Shaping a nanobody against a DUF448 domain-containing protein

How does a binder grip a surface where greasy side chains lie among charges of both signs? It must cover the nonpolar patches without stranding a charge or leaving a backbone group short of a hydrogen bond. That is the problem posed by the helices and loops at this site on a DUF448 domain-containing protein from Actinomycetota.

Target sequence: MQGVDSGPVQSPEPTPARTCVGCRTRTTKVDLLRVVVDGDEFVADRQGRLTGRGAYLHPNRECFELAVRRKALFRALRVSGQTRLDRLTAMFAAQE

Starting nanobody: EVQLVESGGGLVQAGGSLRLSCVASGITIGDRLMAWYRQPPGNERDWVATIFDGNIGYADSVKGRFTVSRDNAKNTLYLQMNSLEPEDTATYYCWDLFHNIWGQGTLVTVSS

All structures and outcomes here are computed, not measured. Numbering runs sequentially along each chain, without an antibody scheme. Every change is made in the binder, and each variant is built from and compared with the reference, the best design so far.

What does Arg32Ser do in CDR1? Prediction: it is helpful. Arg32 forms a salt bridge with target Glu65 but also lies near the like-charged target Arg69, while serine makes no lasting contact. The binder shifts, losing its Asp31 salt bridge to Arg69 and gaining hydrogen bonds from CDR2 to target Gly81 and Gln82. Relieved repulsion and the new seating may both contribute. This variant becomes the reference.

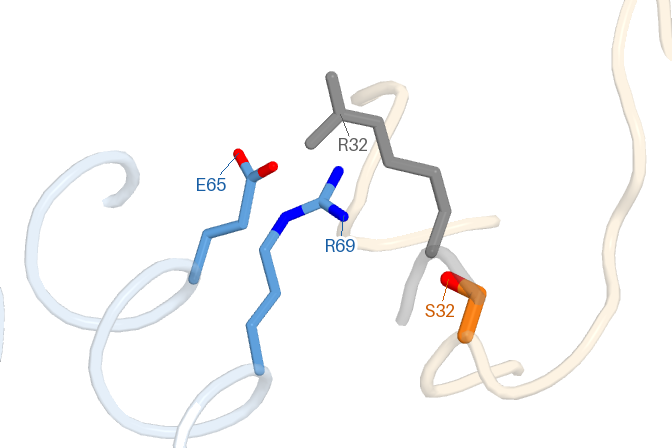
Arg32Ser near target Glu65 and Arg69, with the old side chain gray, the new one orange and target residues blue. Each close-up shows one of several predicted models, with close polar atoms joined by dashes; the text counts only contacts that most of the models share.

How does Leu33Phe, next door, fare? Prediction: it binds far worse. The ring keeps leucine's contacts with target Val68 and Thr89 and adds Leu85, but binder Phe52 loses Leu85 and Lys71. The larger side chain may be displacing a neighbor.

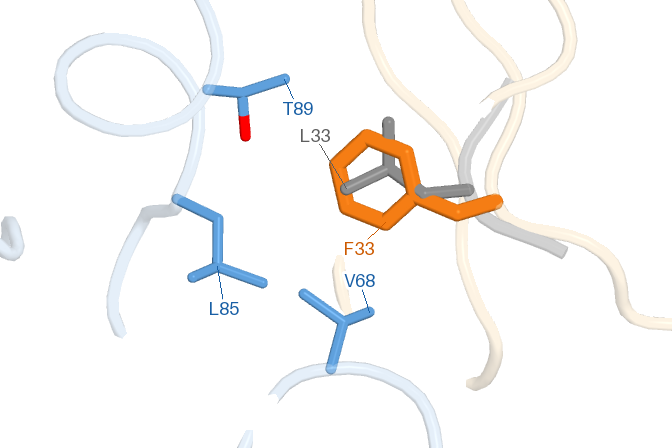
Leu33Phe with target Val68, Leu85 and Thr89.

What about Asn55Ser + Leu97Tyr, in CDR2 and CDR3? Prediction: the pair is very harmful, leaving no reliable binding arrangement. In the reference, Asn55 hydrogen-bonds to the backbone of target Gly81 and Thr83, and Leu97 rests against target Arg61, Phe64, Glu65 and Val68. Serine may be too short, tyrosine too bulky, or both.

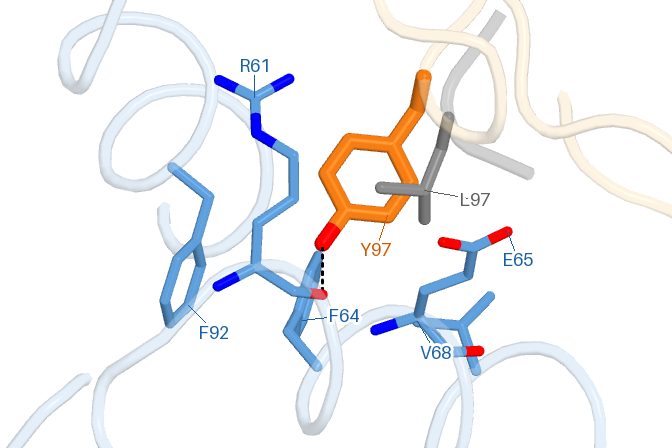
Leu97Tyr with target Arg61, Phe64, Glu65, Val68 and Phe92.

How does CDR2 take Phe52Ile + Asp53Leu? Prediction: binding is much worse. Ile52 holds target Leu85 and adds Thr89, but gives up the ring's contacts with Val68 and Lys71. Leu53 reaches Val68, yet cannot replace aspartate's salt bridge to Lys71. Either loss could be responsible.

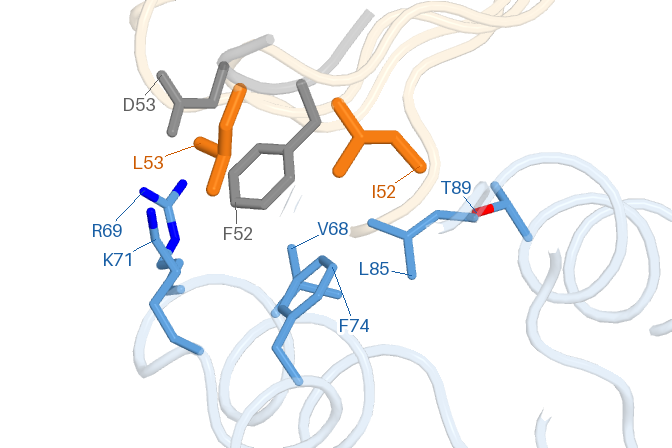
Phe52Ile + Asp53Leu with target Val68, Arg69, Lys71, Phe74, Leu85 and Thr89.

What follows from Leu97Asp + Phe98Pro in CDR3? Prediction: the combination is very harmful, and the binder's placement becomes uncertain. Both original side chains lie against the target helix, with Phe98 covering Glu65, Val68 and Arg69. Aspartate would bring negative charge near Glu65, while proline removes the ring and constrains the backbone.

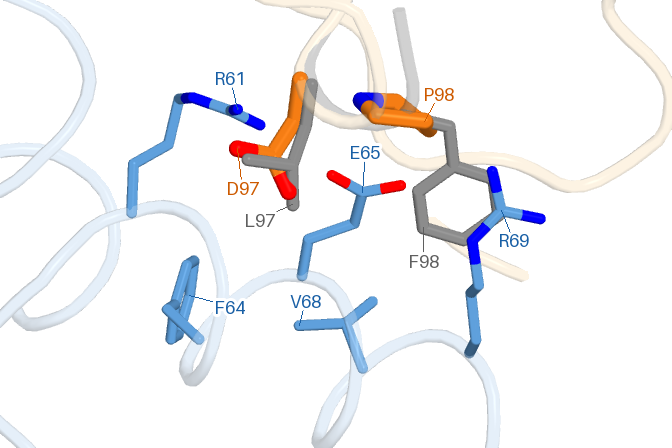
Leu97Asp + Phe98Pro, laid onto the earlier design's pose, with target Arg61, Phe64, Glu65, Val68 and Arg69.

And Phe98Leu by itself? Prediction: it binds worse. The binder moves, and Leu98 meets target Glu62 instead of Glu65, Val68 and Arg69. Binder Asp60 gains a salt bridge to target Arg84, but Leu33 loses Val68 and Thr89. The broad ring probably helps hold the reference's orientation.

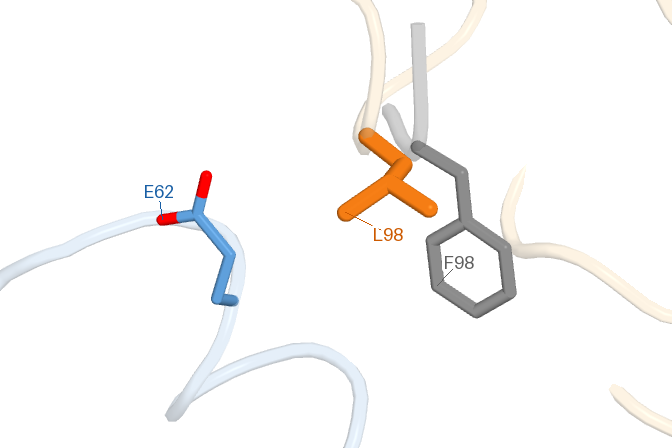
Phe98Leu near target Glu62, with the old binder laid onto the new pose.

Does Tyr58Trp in CDR2 make a difference? Prediction: it is harmless, with no clear gain. Either ring only grazes target Arg84, which may explain the indifference, although some nearby hydrogen bonds to the target loop disappear. The reference keeps tyrosine.

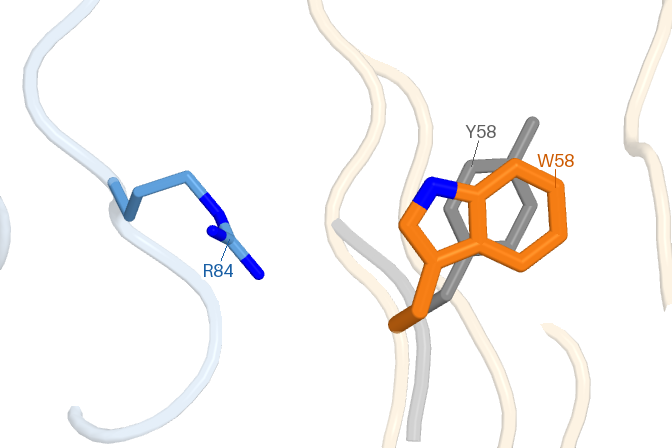
Tyr58Trp beside target Arg84.

What does Trp95Leu do in CDR3? Prediction: it binds better. Tryptophan lies against target Thr89 and Ala93, whereas leucine just brushes Ala93. Elsewhere, binder Asp31 regains its salt bridge to target Arg69 and adds a backbone hydrogen bond, while Leu33 trades Val68 for Phe64. Less bulk may let the surrounding residues settle more favorably. This is the new reference, carrying Ser32 and Leu95.

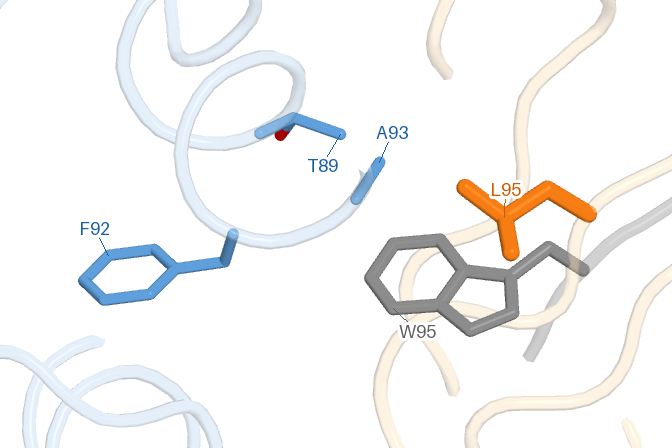
Trp95Leu with target Thr89, Phe92 and Ala93.

How about Asp31Glu + Asn100Glu, in CDR1 and CDR3? Prediction: binding is far worse, with no dependable docking position. Asp31 pairs with target Arg69, and Asn100 hydrogen-bonds to target Arg61. Glutamate could in principle suit either arginine, but its extra length may spoil the geometry, and target Glu62 and Glu65 could repel it at position 100.

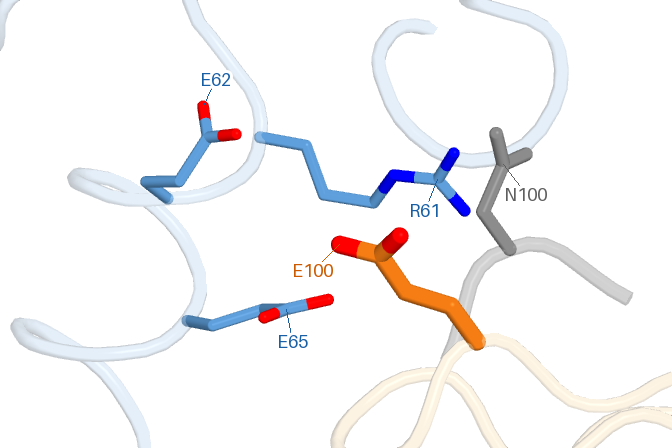
Asn100Glu with target Arg61, Glu62 and Glu65.

What happens with Leu33His + Asn100Leu? Prediction: together they are very harmful, and no convincing complex emerges. Histidine puts a polar ring where Leu33 contacts target Phe64, Leu85 and Thr89. Leucine at 100 lacks the amide that can hydrogen-bond to target Arg61. Their effects cannot be separated here.

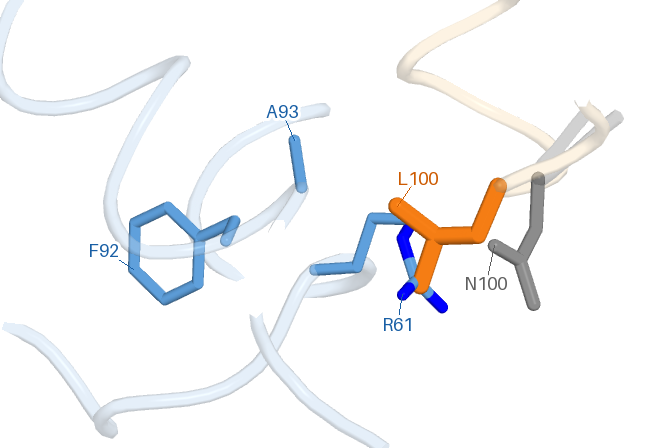
Asn100Leu, laid onto the earlier design's pose, with target Arg61, Phe92 and Ala93.

What is the effect of Asn55His alone? Prediction: it binds much worse. Histidine keeps the hydrogen bonds to the backbone of target Gly81 and Thr83, but leans on Gly81 and Gln82 where asparagine touches Gln82 and Leu85. So modest a difference does not fully explain the drop, though it suggests that shape matters alongside hydrogen bonding.

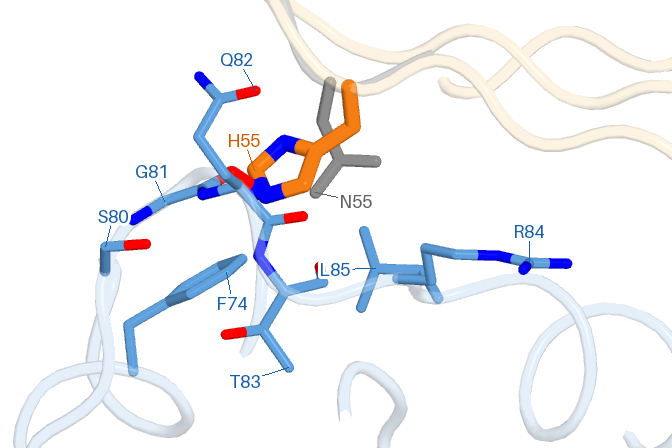
Asn55His with target Phe74 and the stretch from Ser80 to Leu85.

And the neighboring change, Ile56Ser? Prediction: it is harmful. Isoleucine only skims target Gln82, and serine has no consistent partner. However, binder Gly54 loses its hydrogen bond to Gln82, and Asn55 loses target Thr83 and Leu85. Ile56 may therefore work indirectly, by supporting the shape of CDR2.

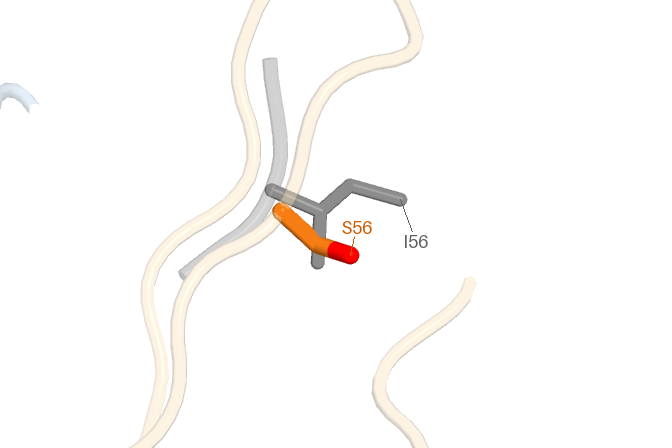
Ile56Ser, with no target residue close enough to be drawn.

How does Leu33Val + Asn55Gln turn out? Prediction: binding is far worse, and the binder cannot be placed with confidence. Each change keeps the chemistry but alters the reach. Valine may fall short of target Phe64 and Leu85, while glutamine may overshoot the backbone of target Gly81 and Thr83.

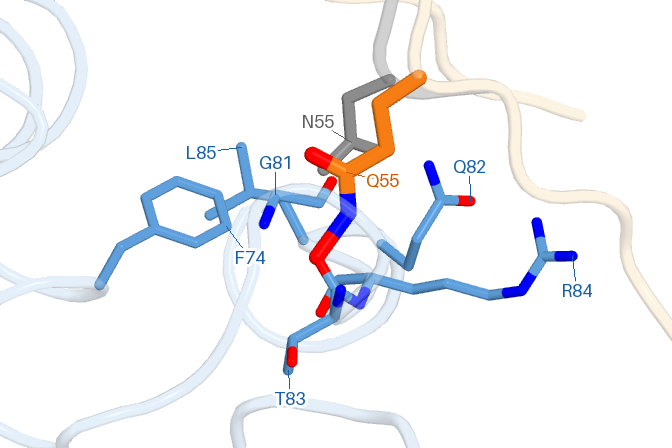
Asn55Gln with target Phe74 and the stretch from Gly81 to Leu85.

What does Phe98Pro do with Leu97 left in place? Prediction: it is very harmful even alone, again giving no trustworthy complex. Like leucine at this position, proline lacks the ring that covers target Glu65, Val68 and Arg69, and it may also distort CDR3. The earlier pair thus says little about Leu97Asp itself.

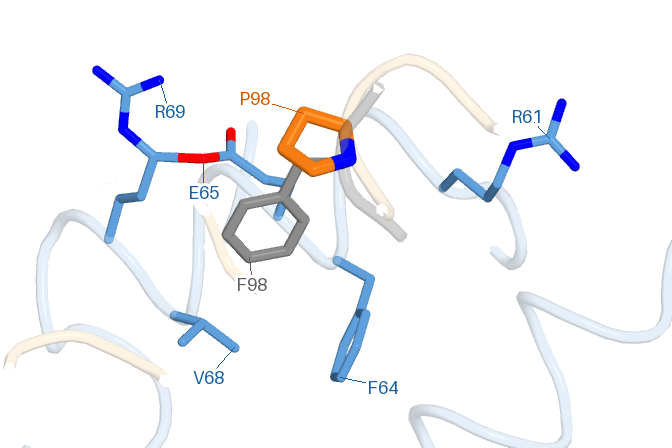
Phe98Pro with target Arg61, Phe64, Glu65, Val68 and Arg69.

What comes of Asn55Glu + Phe98Asp? Prediction: this variant binds far worse, with its position unresolved. Glutamate's side chain cannot donate hydrogen bonds to the target loop's backbone as asparagine's can. Aspartate replaces a ring with a negative charge near target Glu65. Either could be enough.

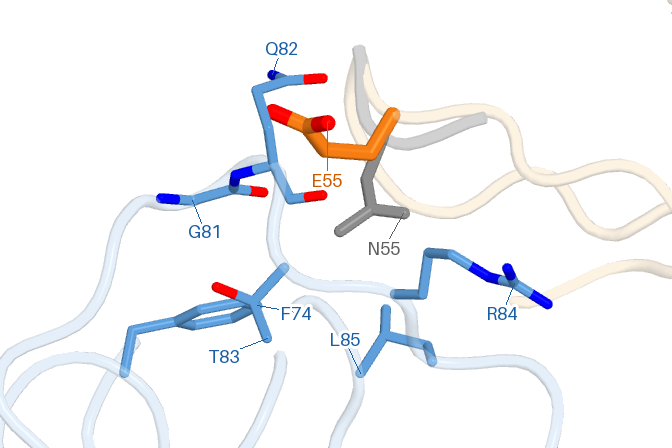
Asn55Glu, laid onto the earlier design's pose, with target Phe74 and the stretch from Gly81 to Leu85.

How does CDR2 respond to Gly54Thr + Gly57Ser? Prediction: the pair is helpful. Thr54 keeps glycine's backbone hydrogen bond to target Gln82 and adds another through its side chain. Ser57 rests against target Arg84, where glycine has no steady partner. Small polar groups seem to suit this loop, though neither change is tested alone. Both are kept.

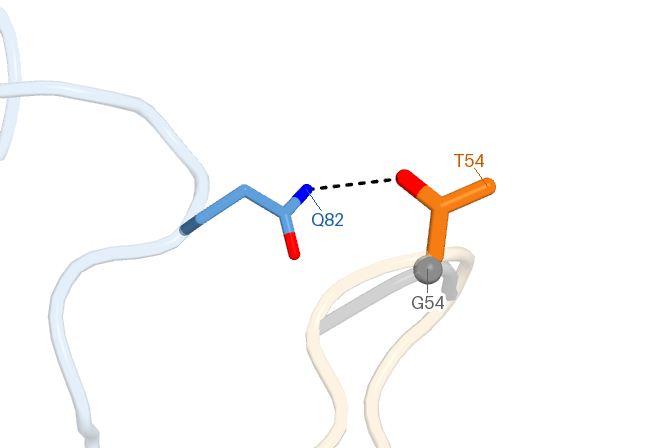
Gly54Thr beside target Gln82.

The best design overall is Arg32Ser + Gly54Thr + Gly57Ser + Trp95Leu. It is predicted to bind far better than the start, with a confidently modelled interface.

Final nanobody: EVQLVESGGGLVQAGGSLRLSCVASGITIGDSLMAWYRQPPGNERDWVATIFDTNISYADSVKGRFTVSRDNAKNTLYLQMNSLEPEDTATYYCLDLFHNIWGQGTLVTVSS

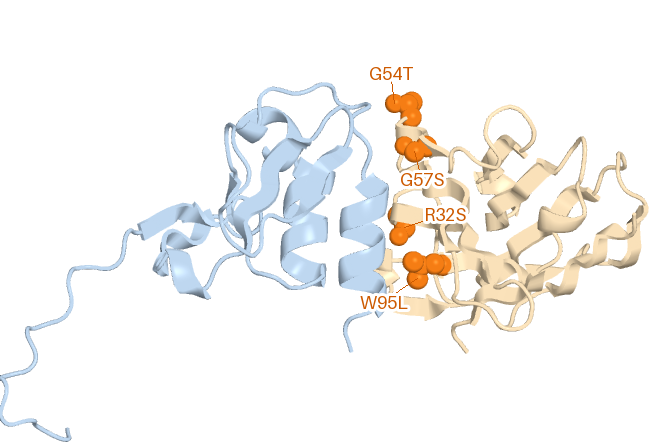
The final complex, target pale blue and binder pale orange, with side chains that differ from the start as orange spheres.

What, then, does this target want? The predictions favor leucine at binder positions 33 and 97 against the nonpolar face around target Phe64, Leu85, Thr89 and Phe92, and phenylalanine at 52 and 98 over target Val68 and Arg69. Binder Asp31 and Asn100 supply polar partners for target Arg69 and Arg61. Support for the choices at 31, 52, 97 and 100 comes only from contacts and paired changes. The target loop from Gly81 to Arg84 favors compact polar side chains: Asn55 above all, accompanied by Thr54 and Ser57, with Ile56 apparently bracing them.

The predictions argue against arginine at 32, tryptophan at 95, a larger side chain at 33, and giving up Asn55 or the ring at 98. Here, a residue that touches less of the target can be the better choice if it lets its neighbors fit.